The target is an ASCH domain-containing protein, possibly just one domain of it.

Target sequence: MKVLNLIIKQKYFDAILAGRKVQEFREVRPTTIKKLLQLDADGFEVEDEHGNAQPIKYDAIQFYVGYNKDRDSALVEVLGAHCEVFVDADGNPITYEYGKDKGGNPLEWWAEQVVYDLGKVLSHNIRDKSKTI

Starting antibody Fv, numbered sequentially along each chain: VH: DVQLQESGPSLVKPSQTLSLTCSVTGDSMSGGKWSWIRKFPGNRLEYMGFVWYTGGTNYNPSLKSRISITRDTSKNQYYLDLNSVTTEDTATYYCANLNRGYWGQGTLVTVSA VL: DIVLTQSPATLSVTPGNSVSLSCRASQSVDDFLHWYQQKSHESPRLLIKYASTLLSGIPSRFSGSGSGTDFTLSINSVETEDFGMYFCQQSMFPPVTFGGGTKLEIK

Predicted structure:
């Protein structure tokens, strides 16, 4: 089983367990591309029919609330995934400022995300809150 | 066997529009990012921009006011129009799809009076 | 724009010897740095993607290393067919930019 590990805020973690949040969204950034997107042996992105990258096929996501050793966690089924590239009215890809170069000019990055369709909660470990004041 | 082939005039006068065609065989261009790249005398390469499956584009800001890249999926072709050329636009022009590793053979376009 | 500075501009080598070509980025491009070879009257040929991934069909005497701002293309035991121009290219920040090239020539 191929598992993606993600940190999430308690608010959204609770919504997943309650069944209110059925999708998870993760921005594709230079630092996350290799964790999120399929690459072939030569390093080319594997493309769908539109030329968009295809997500790595994870079977489940292990969510953690924060970084504490005894943090809340849940293993959640992934039913499917796809990439979205945001476009303007003319179909041009949208960028946002992602830092500045040495001359102070904006650096741009594509507005792209992976959408994971979430299924059932497979297991969880919820901290006993009766022990915290 | 995928082939990208540039075609168009080899000589263009200053202030005119440089127009090139890239013909793609061996792969469909209904998807993907289809680019133009040029190489100046002195070996400097410049990425010009792409058109992609929506018909939308992204252009190098240095060319934004002068460049147009369009496509015709029924002919499996895409096009470059570069307006108001000067002698500084003399270069070898390549069509390319970098995400798929495709490059055309290149065509030299000279801009002179 | 990200500026890629290649050095040396020209590198003379006797076949059989090994060489290293440098590419420096004006700021970090992580490992989104790719290497091309271009011989006279040919289109560019991709050798290495993501700093170190050798493409299928490229001889194993080619290798790449580096991350961030400093990158190296190495050729062990240069062969006569290796002479030509070498370019680095970054793909982290649009627009795509290329280095000025290193000419590898026979000594």
């Amino acid at each position: 089983m191929k598992v993606l590990n993600l940190i999430i805020k308690q608010k959204y973690f609770d919504a997943i367990l309650a069944g209110r949040k059925v999708q998870e969204f993760r921005e594709v950034r230079p630092t996350t591309i290799k964790k999120l997107l399929q690459l072939d042996a030569d390093g080319f992105e594997v493309e769908d029919e539109h030329g968009n990258a295809q997500p790595i096929k994870y079977d489940a996501i292990q969510f953690y609330v924060g970084y504490n050793k005894d943090r809340d966690s849940a293993l959640v089924e992934v039913l499917g995934a796809h990439c979205e590239v945001f476009v303007d009215a003319d179909g041009n890809p949208i960028t946002y400022e992602y830092g500045k170069d040495k001359g102070g000019n904006p650096l741009e990055w594509w507005a792209e995300q992976v959408v994971y369709d979430l299924g059932k909660v497979l297991s969880h470990n919820i901290r006993d809150k009766s022990k915290t004041i | 066997d995928v082939q990208l082939q540039e075609s168009g005039p080899s000589l263009v006068k200053p202030s005119q529009t440089l127009s090139l065609t890239c013909s793609v065989t061996g792969d469909s261009m209904s998807g993907g990012k289809w680019s133009w790249i040029r190489k100046f005398p002195g070996n400097r390469l410049e990425y010009m921009g792409f058109v992609w499956y929506t018909g939308g584009t992204n252009y190098n800001p240095s060319l934004k006011s002068r460049i147009s890249i369009t496509r015709d999926t029924s002919k499996n072709q895409y096009y470059l129009d570069l307006n108001s050329v000067t002698t500084e636009d003399t270069a070898t022009y390549y069509c390319a799809n970098l995400n798929r590793g495709y490059w055309g053979q290149g065509t030299l376009v000279t801009v002179s009076a | 724009d990200i500026v890629l500075t290649q050095s040396p501009a020209t590198l003379s080598v006797t076949p059989g010897n090994s060489v290293s070509l440098s590419c420096r980025a004006s700021q970090s491009v992580d490992d989104f740095l790719h290497w091309y070879q271009q011989k006279s009257h040919e289109s560019p040929r991709l050798l290495i993607k993501y700093a170190s991934t050798l493409l299928s069909g490229i001889p194993s005497r080619f290798s790449g290393s580096g991350s961030g701002t400093d990158f190296t293309l190495s050729i062990n035991s240069v062969e006569t067919e290796d002479f030509g121009m070498y370019f680095c290219q970054q793909s982290m920040f649009p627009p795509v930019t290329f280095g000025g090239g290193t000419k590898l020539e026979i000594k």

All structures and binding outcomes here are computational predictions, and none has been measured.

## Design 1: heavy R100F, light D30F

The variant with heavy R100F and light D30F is predicted to bind the target far less avidly than the baseline, which is the starting design. Heavy R100, in CDR-H3, originally forms a salt bridge with target E47, while light D30, in CDR-L1, only grazes target P30 and T31. With two bulky rings replacing these charges, no reliable bound structure emerges, so neither change can be singled out.

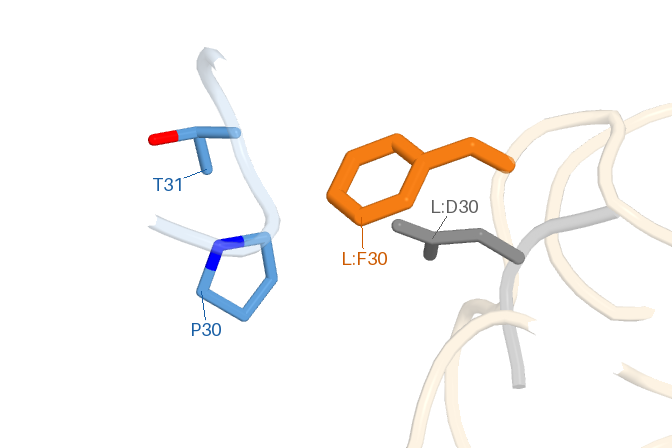
Light D30F beside target P30 and T31, with the old side chain gray, the new one orange and target residues blue. Dashes in these pictures mark polar contacts in a single prediction; the description keeps to bonds found in a majority of the models.

## Design 2: light T53L, light L55I

Light T53L with light L55I, against the baseline: predicted binding is stronger. Both CDR-L2 positions still pack against target D42, although light 55 gives up target F44. Elsewhere, heavy Y53 gains packing on target N52. The new aliphatic pair may fit this target loop better, but their contributions cannot be separated. Both enter the baseline.

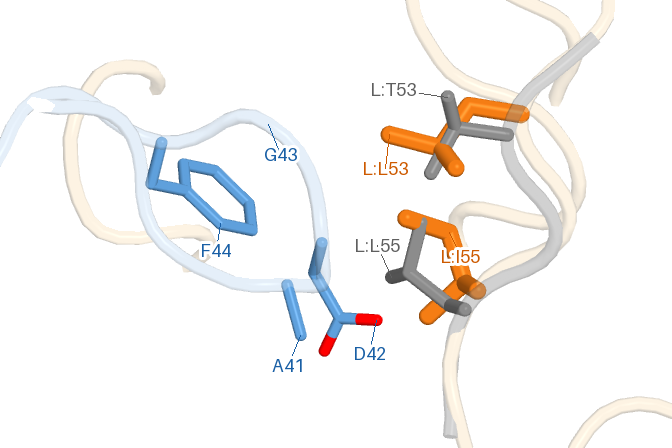
Light T53L and L55I with target A41, D42, G43 and F44.

## Design 3: heavy W52Y, light I55L

Heavy W52Y together with light I55L is predicted to be detrimental to binding, relative to the baseline. In CDR-H2, tyrosine keeps the tryptophan's packing on target V85, V87 and P93, but trades a hydrogen bond to the target G91 backbone for one to target N52. Light 55 contacts target D42 either way. The cost could come from a hydroxyl beside a nonpolar patch, from the reversal at light 55, or both.

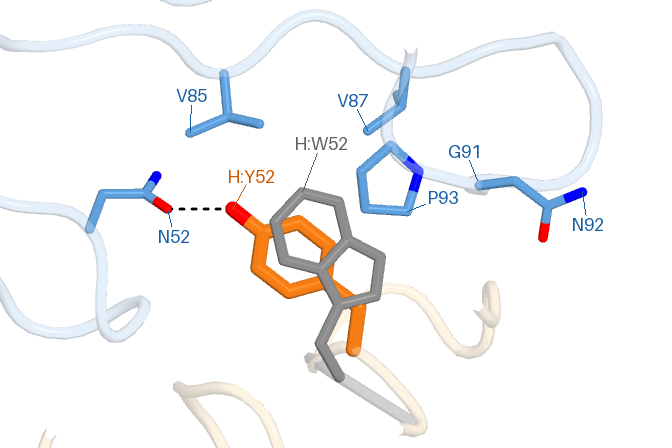
Heavy W52Y among target N52, V85, V87, G91, N92 and P93.

## Design 4: heavy S30K

Once heavy S30K is introduced, the binder is expected to hold the target about as before. This CDR-H1 serine only brushes target E49 and H50, and lysine makes no lasting contact despite the nearby acid. Elsewhere, light D1 gains a backbone hydrogen bond to target D101, and heavy R100 loses packing on target E47. The baseline stands.

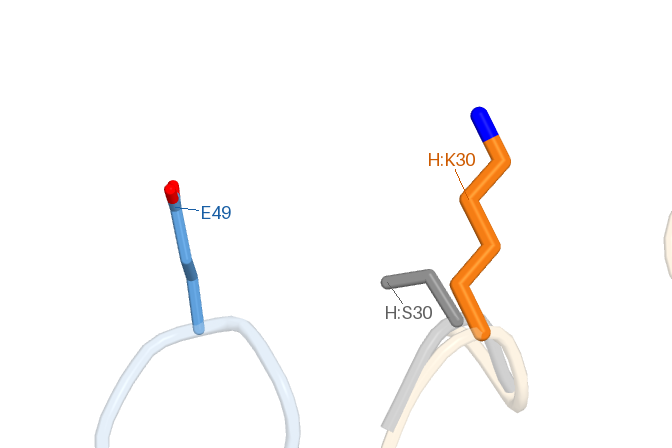
Heavy S30K near target E49.

## Design 5: heavy F50Y

Introduced into the baseline, heavy F50Y produces a predicted loss in binding. The CDR-H2 phenylalanine lies against target P93 and W110, whereas tyrosine hardly reaches either. Heavy R100 also loses packing on target E47. A hydroxyl is costly to bury without a partner, which may explain the poorer fit against these rings.

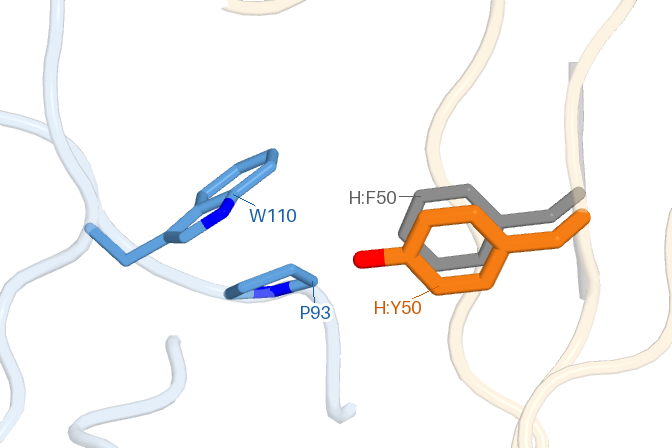
Heavy F50Y with target P93 and W110.

## Design 6: heavy W52F

With heavy W52F in place, modelled binding is stronger than for the baseline. Phenylalanine retains the packing on target V85, V87 and P93 while giving up the hydrogen bond to the target G91 backbone. That bond thus seems dispensable, and a compact, nonpolar ring appears to suit the two valines and the proline. The change is carried forward.

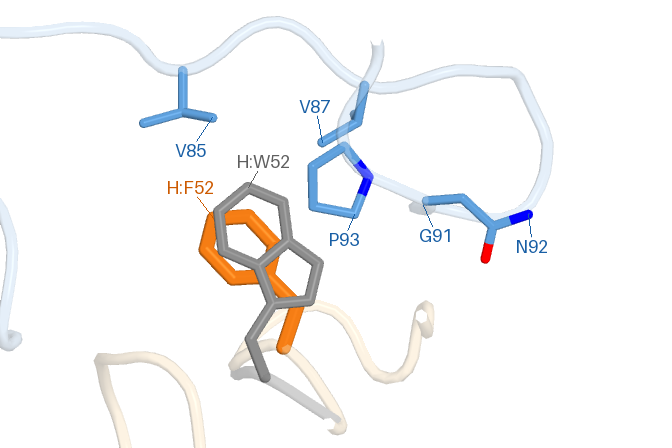
Heavy W52F with target V85, V87, G91, N92 and P93.

## Design 7: heavy L98V

The heavy L98V variant is predicted to bind less avidly than the baseline. Leucine and valine at this CDR-H3 position both make only glancing contact with target F44, so the contacts do not explain the loss.

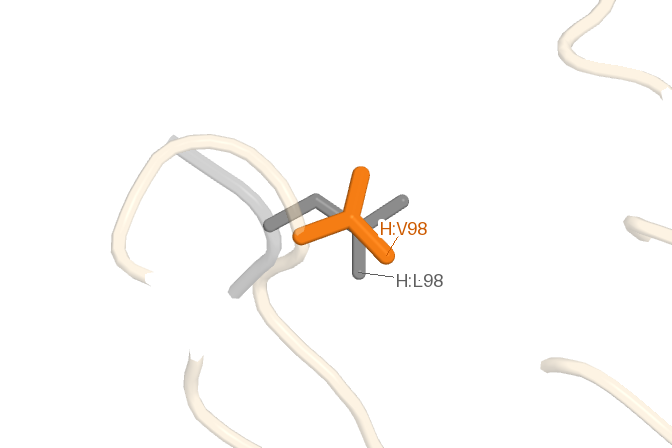
Heavy L98V, with no target residue close enough to draw.

## Design 8: heavy G101Q

Heavy G101Q versus the baseline: predicted binding is weaker. Glutamine packs on target F44, which the CDR-H3 glycine scarcely reaches. Heavy N99 gains a hydrogen bond to target E47, while heavy R100 stops packing on it. Added contacts need not help, and the loop may depend on glycine's backbone freedom.

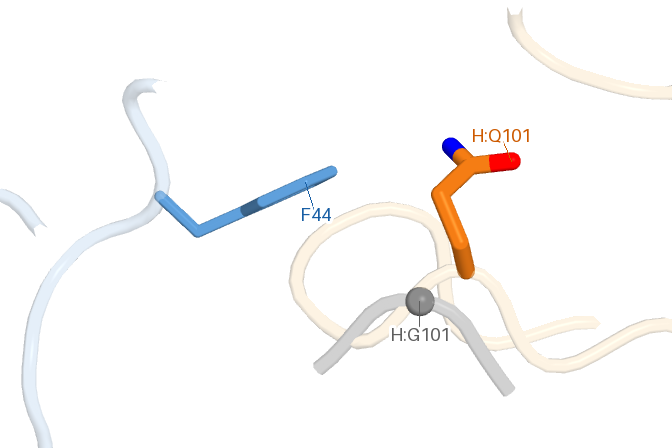
Heavy G101Q beside target F44.

## Design 9: light D31N

Light D31N is expected to be highly detrimental to binding, relative to the baseline. The CDR-L1 aspartate forms a salt bridge with K34 on a target helix, and asparagine only skims that lysine. Because the two side chains are nearly the same size, the missing negative charge is the probable cause.

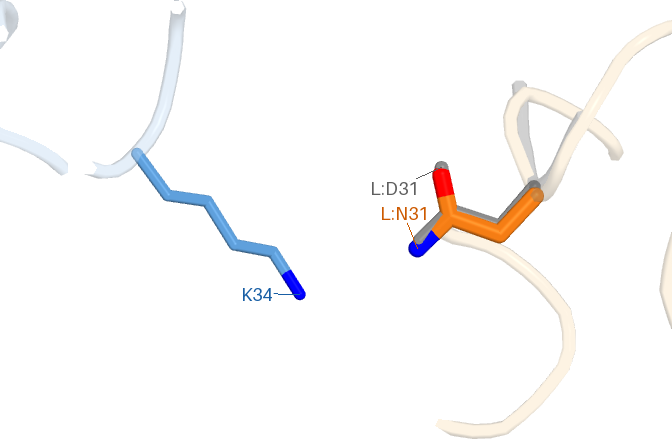
Light D31N with target K34.

## Design 10: heavy F52T, light L53T

Once heavy F52T and light L53T are made, the binder is expected to hold the target far more loosely than the baseline does. Heavy F52 had covered target V85, V87 and P93, and light L53 had rested on target D42. The variant cannot be placed reliably on the target. Threonine at light 53 was compatible with the starting complex, which casts suspicion on the lost ring, though neither change is isolated.

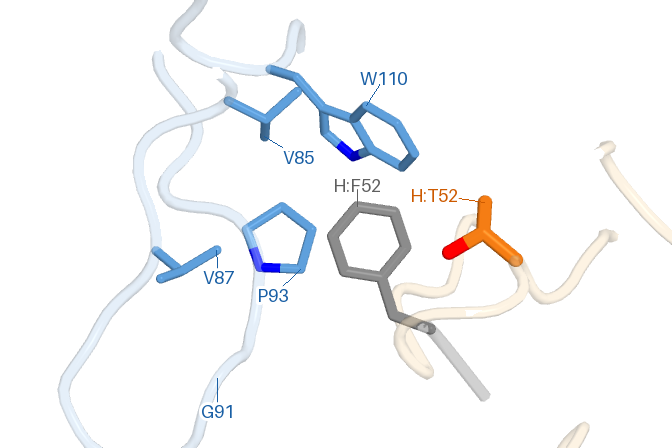
Heavy F52T near target V85, V87, G91, P93 and W110.

## Design 11: light D30L

Introduced into the baseline, light D30L produces a predicted gain in binding. Leucine packs against target P30, which aspartate only grazed, and light Q27 gains a hydrogen bond to the target K102 backbone. An aliphatic side chain plausibly suits the proline ring better than a carboxylate does. This design becomes the baseline.

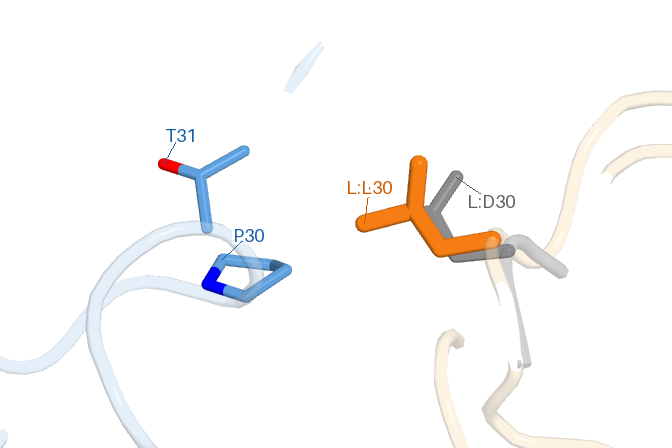
Light D30L with target P30 and T31.

## Design 12: heavy F50Y

With heavy F50Y in place on the updated baseline, computed binding is again weaker. Tyrosine keeps target P93 this time but loses target W110, and heavy R100 again loses packing on target E47. Two backgrounds now suggest that this site prefers a ring without a hydroxyl.

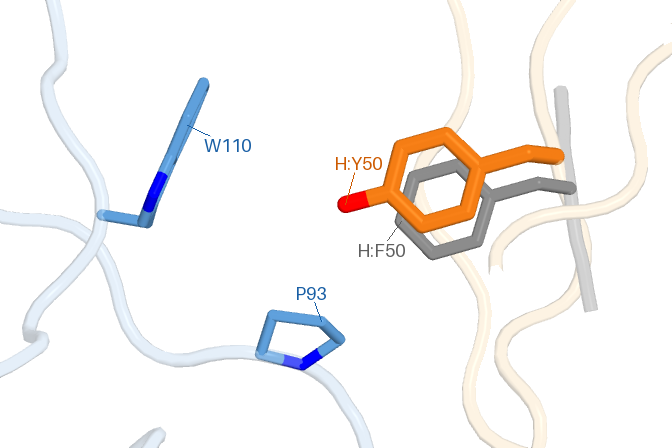
Heavy F50Y beside target P93 and W110.

## Design 13: heavy R100N, light L30M

The variant with heavy R100N and light L30M is predicted to bind about as well as the baseline. Asparagine gives up the salt bridge and packing with target E47 and merely brushes target F44. Methionine keeps target P30 and adds target T31. Either the changes offset each other or both matter little, so the salt bridge does not seem indispensable here. Neither is kept.

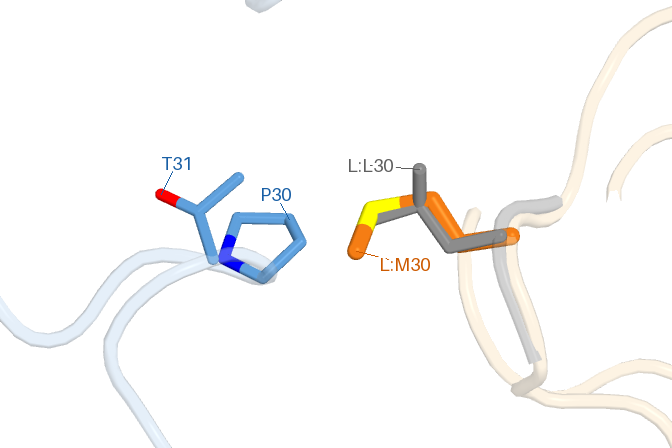
Light L30M with target P30 and T31.

## Design 14: heavy N58M, light Q27H

Heavy N58M with light Q27H, against the baseline: predicted binding is equivalent. Methionine in CDR-H2 packs on target W110, as asparagine does. Histidine in CDR-L1 keeps target L107 but loses glutamine's packing on target D101 and its hydrogen bond to the target K102 backbone. Both positions may be tolerant, unless one change compensates for the other. The baseline is unchanged.

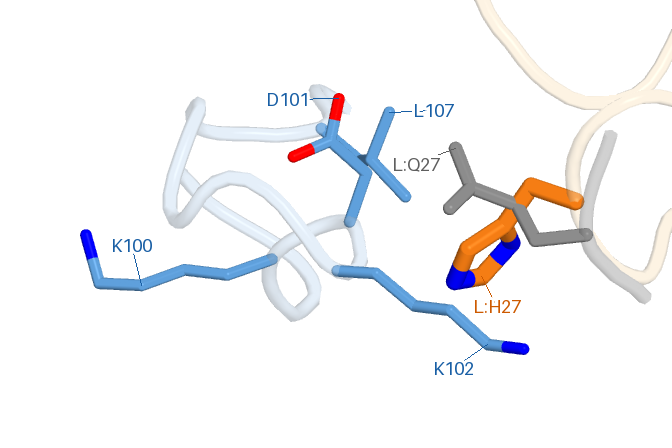
Light Q27H near target K100, D101, K102 and L107.

## Design 15: heavy G32H

Heavy G32H is computed to be neutral for binding, relative to the baseline. The CDR-H1 glycine lies at the fringe of target G51. Histidine forms a hydrogen bond to target E47, while heavy R100 loses its packing on that residue. One contact may simply replace another, and the change is not adopted.

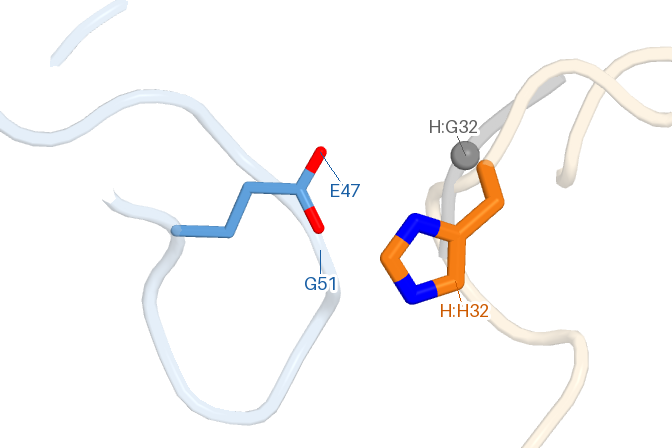
Heavy G32H with target E47 and G51.

## Design 16: heavy G31F, light F32N

Once heavy G31F and light F32N are made, the binder is expected to hold the target far more loosely than the baseline does. The new CDR-H1 ring packs on target H50 and G51, which glycine hardly met. In CDR-L1, however, light F32 had covered target P30, I33 and W109, and asparagine keeps only a faint contact with the proline. Uncovering that hydrophobic patch is a plausible cause, although replacing the glycine could also contribute.

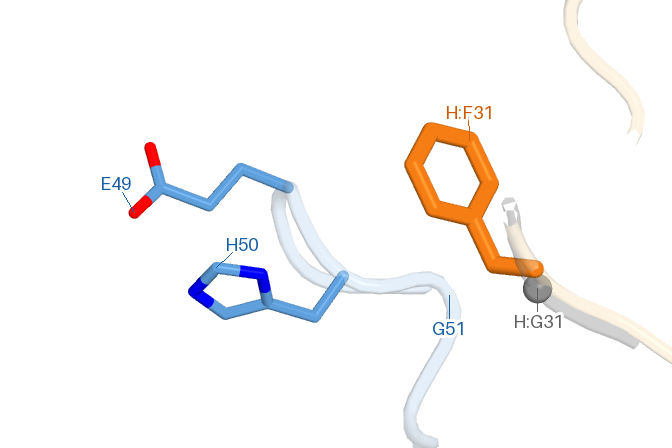
Heavy G31F near target E49, H50 and G51.

## Design 17: heavy L98N

Introduced into the baseline, heavy L98N produces no net change in predicted binding and is not kept. Asparagine, like leucine, only grazes target F44. Since valine fared worse here, the position may tolerate polarity better than branching next to the backbone, but the contacts cannot settle this.

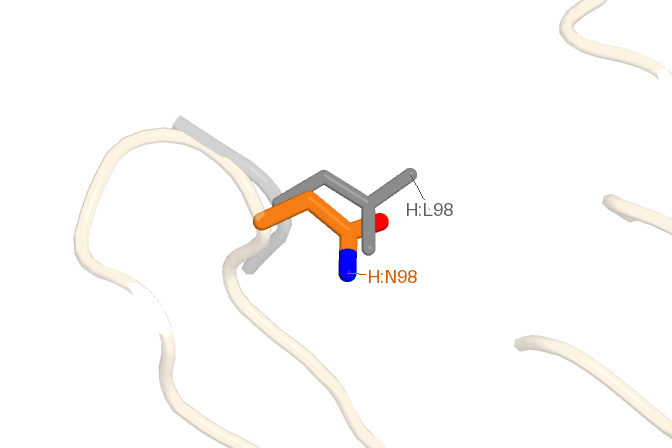
Heavy L98N, with no target residue near enough to show.

## What the target favors

The best design is design 11, carrying heavy W52F and light D30L, T53L and L55I. It is predicted to bind far better than the starting antibody, with a confidently modelled interface.

Final sequence: VH: DVQLQESGPSLVKPSQTLSLTCSVTGDSMSGGKWSWIRKFPGNRLEYMGFVFYTGGTNYNPSLKSRISITRDTSKNQYYLDLNSVTTEDTATYYCANLNRGYWGQGTLVTVSA VL: DIVLTQSPATLSVTPGNSVSLSCRASQSVLDFLHWYQQKSHESPRLLIKYASLLISGIPSRFSGSGSGTDFTLSINSVETEDFGMYFCQQSMFPPVTFGGGTKLEIK

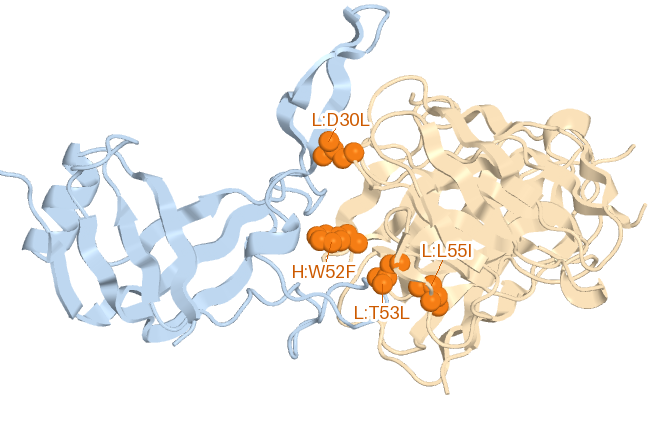
The whole final complex, with the target pale blue, the binder pale orange and side chains that differ from the start as orange spheres.

The predictions favor nonpolar rings on the target's hydrophobic patches: heavy F50 on target P93 and W110, heavy F52 on target V85, V87 and P93, and probably light F32 on target P30, I33 and W109. They also favor an aliphatic side chain at light 30 against target P30, and the light L53 and I55 pair against target D42. The clearest charge preference is for an acid at light 31, facing target K34. The salt bridge from heavy R100 to target E47 appears more negotiable.

Heavy Y53, T54 and T57 and light L46, K49, Y50, S56, M92, F93 and P94 also contact the target, but they were never varied, so their preferences are unknown.

The predictions argue against tyrosine at heavy 50, valine at heavy 98, glutamine at heavy 101 and neutralizing light D31. Small polar replacements for the rings at heavy 52 and light 32 also look risky, as does phenylalanine at both heavy 100 and light 30, though that evidence comes only from paired changes.